Editing a minibinder against a LysM domain protein

The target was a LysM peptidoglycan-binding domain-containing protein from Bacillota.

Target sequence: MPTRQLPPCASGRYWRVKRGDTLYLIAIKSGITVTTLRQLNPNVDPNNLRVGSLICLPPEQPCPSGIYWEVAAGDTLYSIARATNTTVKKLLELNPNIEPNNLQIGQNICLPG

Starting binder: DEYEALLYLYANATDPRTRKKLLLLIAYYEAREEIRRNAGNMSPEQLKREFDIIDEYVDGVFKGEGEFYEIFERLKRQ

Backbone model:
């Protein structure tokens, strides 16, 4: 029986390869190292990306404050906002690609500074 | 060196737009270094293309950005 790939990409963020992309260009546009992308995507040839394939990205960077909350079991944006003395609205502004009702354990949420 | 200077500036910058620009330059430097480390696995034409792609993108981002453009040019020449 094939084992399902769990856990998912920790950030929940993917880059869909478009014509003209290289792993190096994706790294620059995303503000991350190629080494990090290769570690997250071990089966991808950095010199020959397939158009339409998905590249797992780390959490969105830079977070303006540089301060993150790592999602734990049972966390919601509401509970995180309360724990960090901010609002859900502010968290969504700082994390525009987040799915508020589908937070993944281990996901990093950018906090206000 | 230039890389260490960028890391220092990034660690101390508070303006979000400045931090984003610095991070992009750091990522650019790291991408150039990785292309160099991987050069043995590329034809000369592939190597040139990889450099051209990222150089052209970053040139477009920082065109008209004064000191950031100067930093980019120094990194490109390394």

All structures and binding changes here were computed predictions, not lab measurements.

Variant 1. The edit p.Arg19Thr shortened a side chain in helix 2 of the starting binder, which had no reliable placement on the target. The prediction was no gain, no loss. The variant could not be placed either, and the starting design remained the current lead.

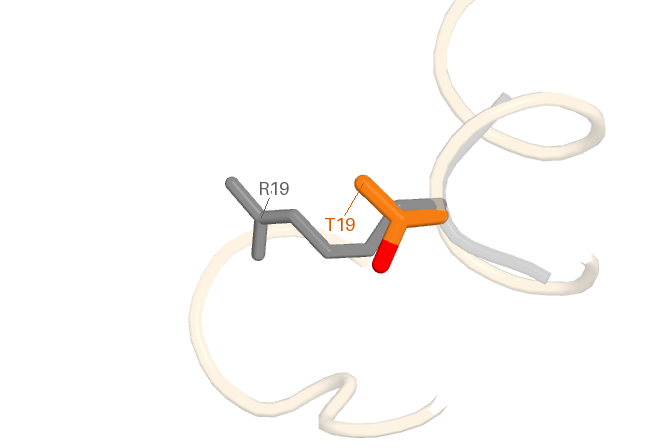
The p.Arg19Thr edit, old side chain gray and new one orange, with no target residue (blue in close-ups) near enough to draw. In every panel, a dashed line is a polar contact in that particular model; the text counts only contacts that most of the models share.

Variant 2. The edits p.Tyr28Met + p.Asn41Trp changed helix 2 and the following loop, where the old residues had no contacts that could be trusted. Predicted affinity went down. The binding mode stayed uncertain, so contacts could not explain the decline.

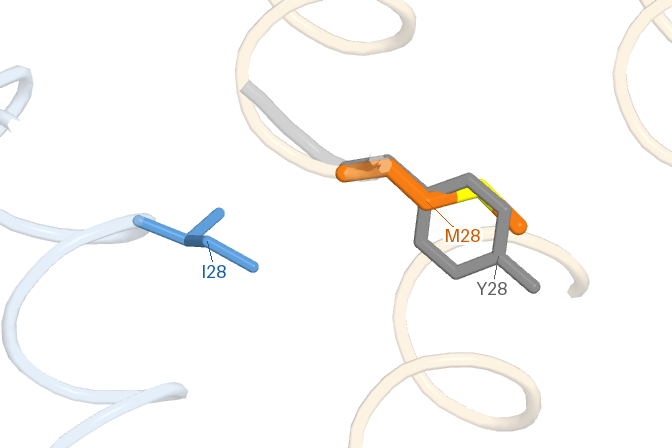
The p.Tyr28Met edit with target Ile28.

Variant 3. In helix 2, p.Ala27Leu enlarged a small residue with no established partners. Against the current lead, it raised predicted affinity greatly and was carried forward. The binder now took a definite position, with its Leu27 against target Gly31, Ile32 and Thr33. Leucine probably reached a nonpolar patch on this loop that alanine's methyl group could not cover.

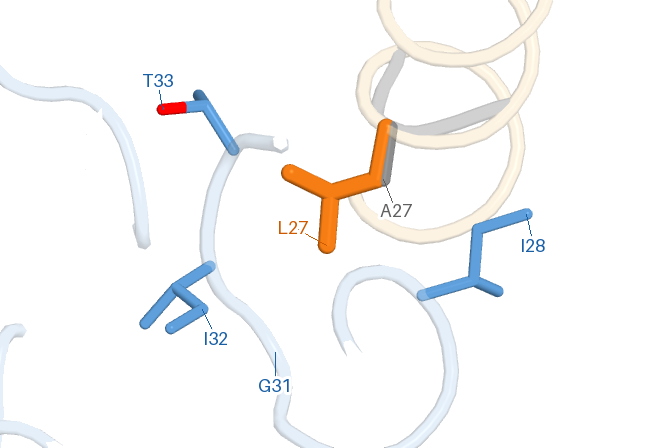
The p.Ala27Leu edit with target Ile28, Gly31, Ile32 and Thr33.

Variant 4. In helix 3, p.Ile53Ser replaced an isoleucine that rested on target Thr22 and Leu25. This variant was dropped, as it was predicted to bind worse. The serine only grazed those residues and target Gly20, suggesting that lost hydrophobic packing went uncompensated in this setting.

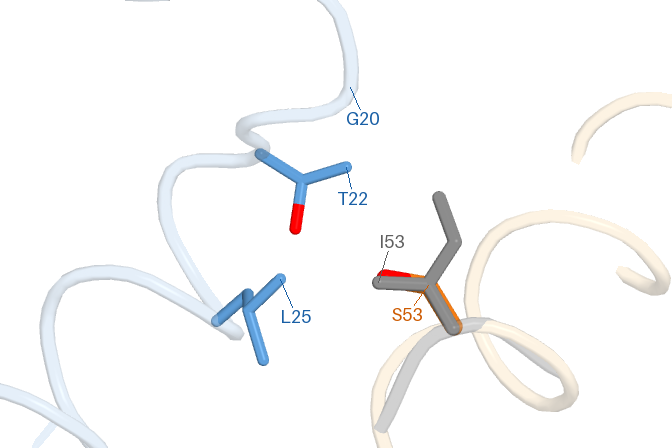
The p.Ile53Ser edit with target Gly20, Thr22 and Leu25.

Variant 5. The edits p.Leu27Ala + p.Ile54Leu changed the leucine on the target's Gly31–Thr33 loop and a helix 3 isoleucine touching target Tyr24, Leu25 and Ile28. Predicted affinity fell sharply, and the binder lost its defined position. Undoing variant 3 was probably enough to cause this, leaving the effect of binder Leu54 unknown.

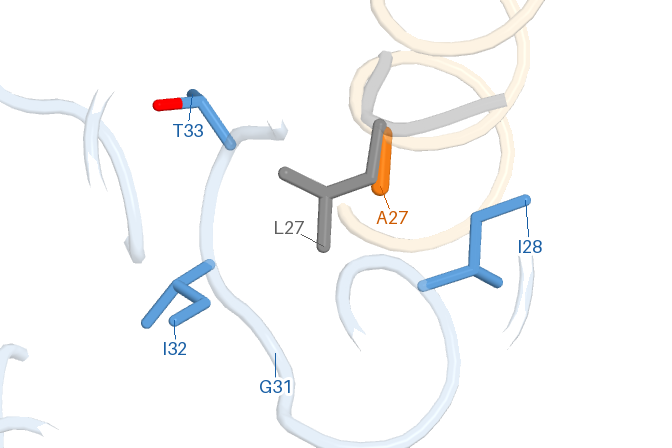
The p.Leu27Ala edit with target Ile28, Gly31, Ile32 and Thr33.

Variant 6. The edit p.Leu27Gln put a polar amide where the leucine met target Gly31, Ile32 and Thr33. It lowered modelled affinity far below the current lead's, and no dependable binding mode remained. Since glutamine has ample length, the site appeared to need nonpolar character as well as reach.

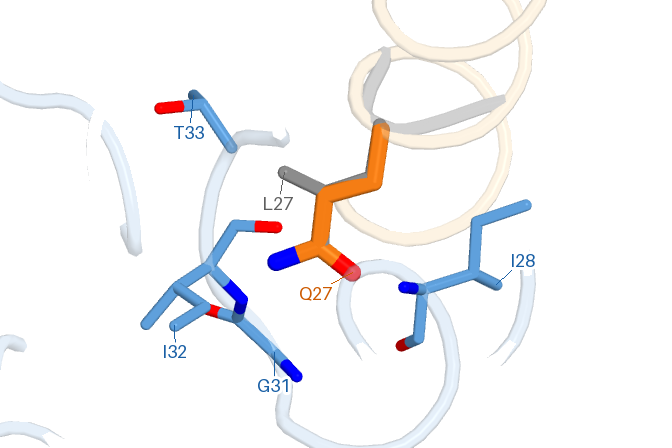
The p.Leu27Gln edit with target Ile28, Gly31, Ile32 and Thr33.

Variant 7. The edits p.Tyr28Met + p.Tyr57Phe replaced two tyrosines, the first brushing target Ile28 and the second, in helix 3, lying across target Leu25, Ile28 and Lys29. The variant was dropped for weaker predicted binding. Both new residues kept the same partners, so the contacts offered no explanation.

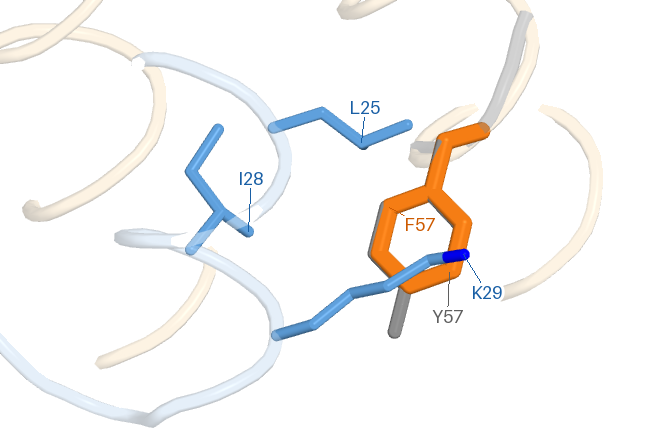
The p.Tyr57Phe edit with target Leu25, Ile28 and Lys29.

Variant 8. The edits p.Leu27Ala + p.Pro44Lys trimmed the leucine on target Gly31–Thr33 and replaced a helix 3 proline with no lasting target contact. Predicted affinity went far down, and the binder's placement became uncertain. As in variant 5, losing the leucine was the likely cause.

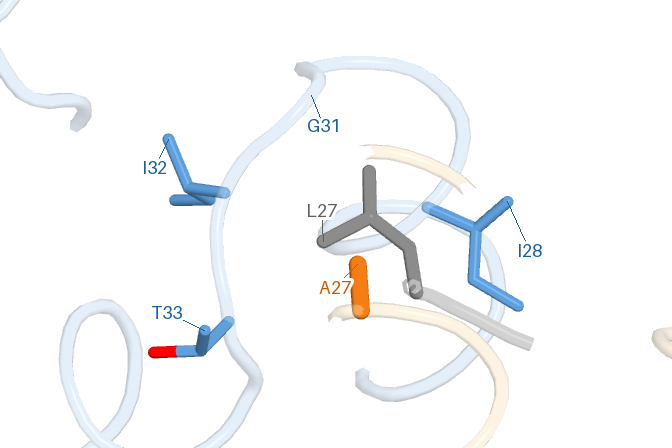
The p.Leu27Ala edit beside target Ile28 and Gly31–Thr33.

Variant 9. The edits p.Asn41Lys + p.Gly60Lys added two positive charges. The binder's loop residue Asn41 had a backbone hydrogen bond with target Asn47, while its Gly60, in helix 3, had no consistent partner. The pair lowered predicted affinity steeply from the current lead's. No reliable complex emerged, perhaps because of the extra charge or an altered loop shape, though neither edit could be singled out.

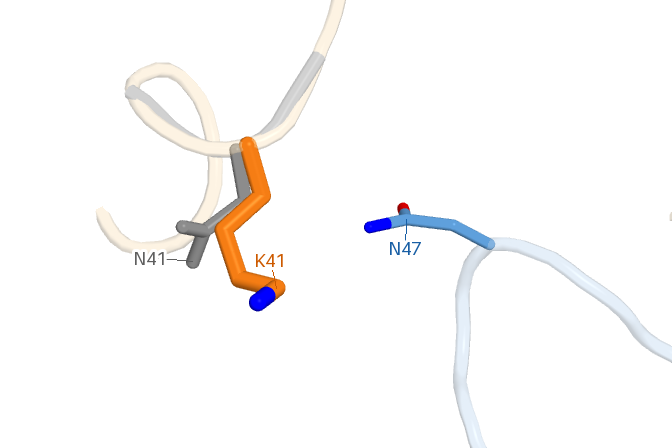
The p.Asn41Lys edit with target Asn47.

Variant 10. The edits p.Tyr10Arg + p.Glu50His changed a helix 1 tyrosine without persistent target contacts and a helix 3 glutamate that touched target Thr22 and Tyr24, hydrogen bonding to the threonine. This was a keeper, predicted to bind better, and it became the current lead. Binder Arg10 found no regular partner, while binder His50 touched both target residues without the hydrogen bond. A mostly neutral ring may have suited the tyrosine's surface better than a carboxylate, but the edits were not tested separately.

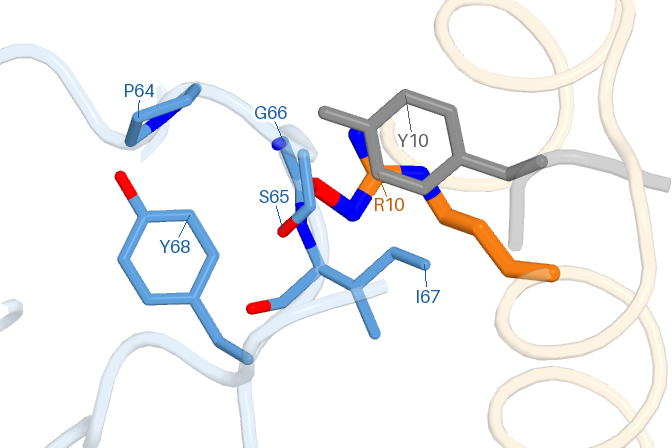
The p.Tyr10Arg edit with target Pro64 through Tyr68.

Variant 11. The edit p.Ile54Pro replaced the helix 3 residue nestled against target Tyr24, Leu25 and Ile28. Computed affinity dropped a long way, and the binder no longer docked convincingly. Proline lacks the backbone NH that a helix uses for hydrogen bonding, so it probably distorted the helix while also removing packing surface.

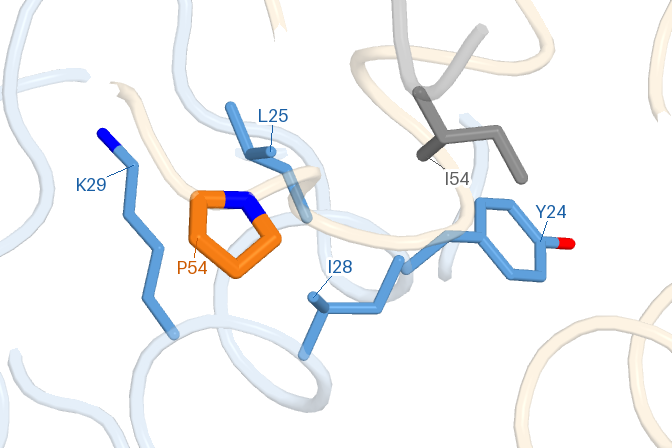
The p.Ile54Pro edit with target Tyr24, Leu25, Ile28 and Lys29.

Variant 12. In helix 2, p.Ala31Asp changed an alanine sitting against target Ile28. Relative to the current lead, it cut predicted affinity severely. The binder had no settled position, plausibly because pressing a carboxylate against isoleucine would strip away its water without supplying a polar partner.

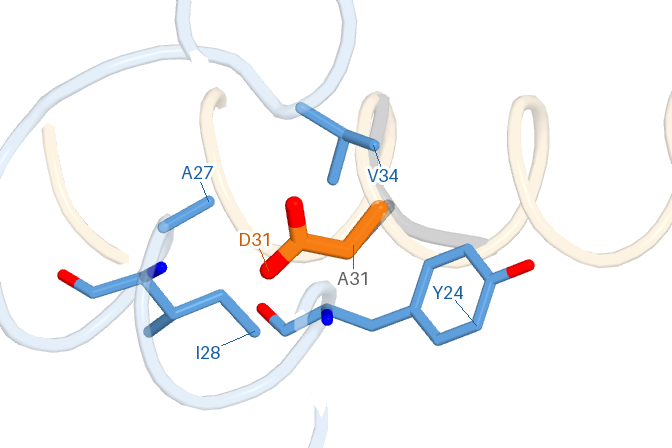
The p.Ala31Asp edit with target Tyr24, Ala27, Ile28 and Val34.

Variant 13. The edits p.Asn38Glu + p.Ile53Ser replaced a helix 2 asparagine hydrogen bonded to target Tyr24 and Asn47, and the isoleucine on target Thr22 and Leu25. The variant was kept as the current lead, with better predicted binding. The binder shifted, and its Glu38 only skimmed target Tyr24 and Arg38. Its Ser53 now packed against target Thr22 and Leu25 and hydrogen bonded to the threonine, while its Gln46 and His50 gained packing with target Asn47. Serine had hurt in variant 4, so its value seemed to depend on context. The shift, or the removal of binder Glu50 as a rival hydrogen bond partner, may have made the difference.

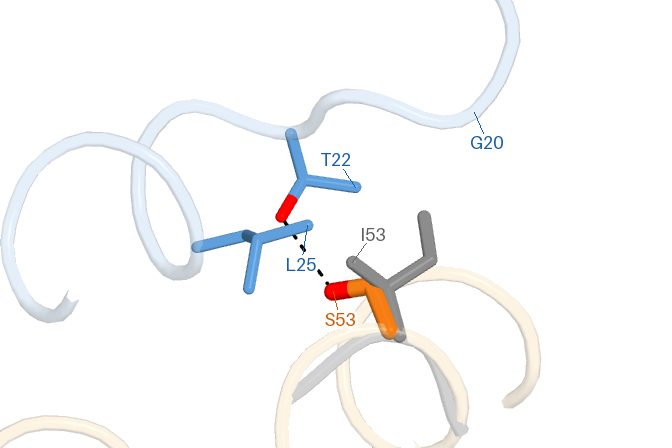
The p.Ile53Ser edit beside target Gly20, Thr22 and Leu25.

Variant 14. The edits p.Pro16Asp + p.Ile35Phe both lay in helix 2, where the proline lightly touched target Glu93 and the isoleucine leaned on target Tyr24. Predicted affinity plunged, and the binding mode became unclear. The phenylalanine may have crowded the tyrosine, or the aspartate may have repelled the glutamate.

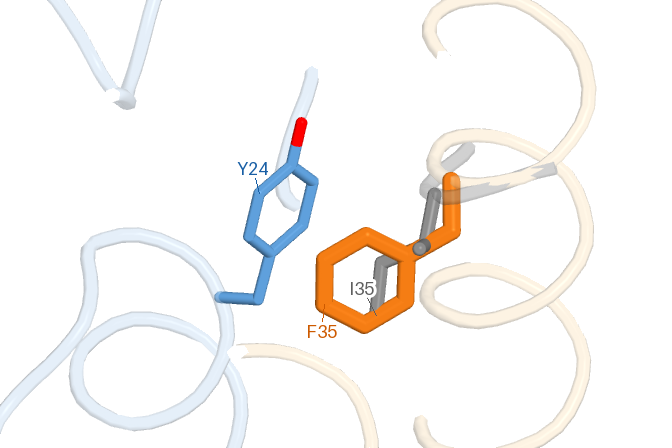
The p.Ile35Phe edit with target Tyr24.

Variant 15. The edits p.Ile35Tyr + p.Ser53His put rings in place of the isoleucine on target Tyr24 and the serine on target Thr22 and Leu25. They left expected affinity far below the current lead's, with no trustworthy placement. Crowding at binder position 35 would fit both this result and variant 14, although losing the serine's hydrogen bond could also have mattered.

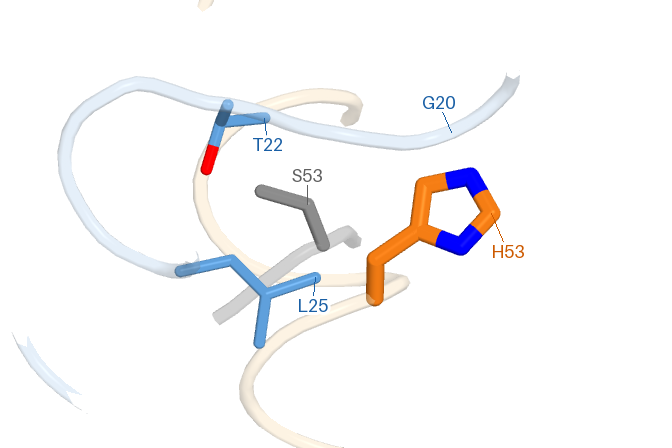
The p.Ser53His edit with target Gly20, Thr22 and Leu25.

Variant 16. The edits p.Asp15Ser + p.Leu27Phe changed a loop aspartate with no stable target contact and the leucine on target Gly31–Thr33. The variant was dropped, being predicted to bind much worse. Binder Phe27 met the same three residues and binder Ser15 gained no steady partner, so the contacts did not explain the loss. A flat ring may have fitted less well than branched leucine, though the loop edit could have contributed.

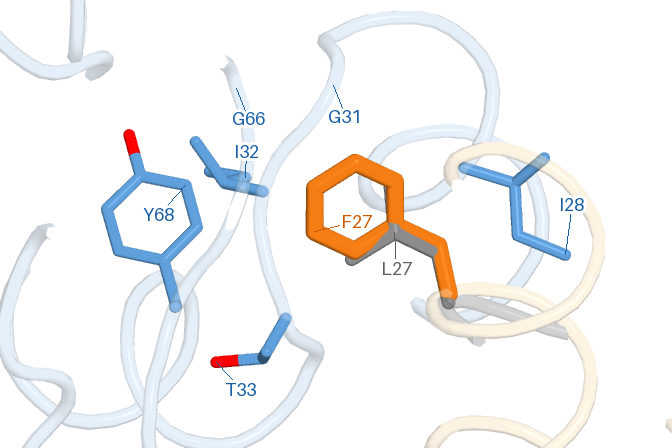
The p.Leu27Phe edit with target Ile28, Gly31–Thr33, Gly66 and Tyr68.

Variant 17. The edits p.Pro16Ala + p.His50Glu replaced the proline grazing target Glu93 and the histidine against target Thr22, Tyr24 and Asn47. Predicted affinity went down sharply. The binder shifted, and its Ala16 made no lasting contact. Its Glu50 touched target Thr22 and Tyr24 and hydrogen bonded to the threonine, while its Ser53 lost both its hydrogen bond and its packing. This suggested that glutamate and serine competed for target Thr22, though the proline edit could not be ruled out.

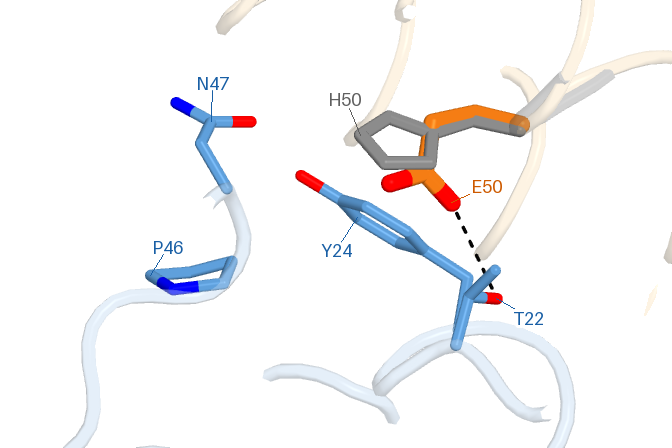
The p.His50Glu edit with target Thr22, Tyr24, Pro46 and Asn47.

The best design overall was variant 13, carrying p.Tyr10Arg + p.Ala27Leu + p.Asn38Glu + p.Glu50His + p.Ile53Ser. It had a confidently modelled interface and was predicted to bind far better than the start.

Final binder: DEYEALLYLRANATDPRTRKKLLLLILYYEAREEIRREAGNMSPEQLKRHFDSIDEYVDGVFKGEGEFYEIFERLKRQ

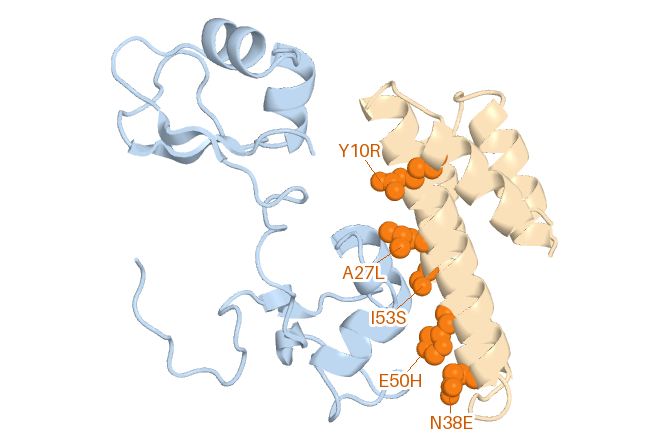
The final complex, with the target pale blue, the binder pale orange and side chains that differ from the start as orange spheres.

The predictions favored a hydrophobic center, with leucine at binder position 27 covering target Gly31–Thr33. That was the only gain traced to a single edit. In the final model, binder Tyr28 and the small Ala31 met target Ile28, binder Ile35 and Met42 met target Tyr24, and binder Ile54 and Tyr57 lay along the target helix around Leu25 and Ile28.

Around that center, the predictions favored histidine at binder position 50 together with serine at 53, which hydrogen bonded to target Thr22 in a design that also carried Glu38. Binder Asn41 and Gln46 hydrogen bonded to target Asn47, and binder Glu34, never edited, formed a salt bridge with target Arg38.

On the binder, the predictions argued against a small or polar residue at 27, an acid at 31 and proline at 54. Less directly, since these came in paired edits, they also disfavored aromatic rings at 27 and 35, lysines at 41 and 60 together, and glutamate at 50 alongside Ser53.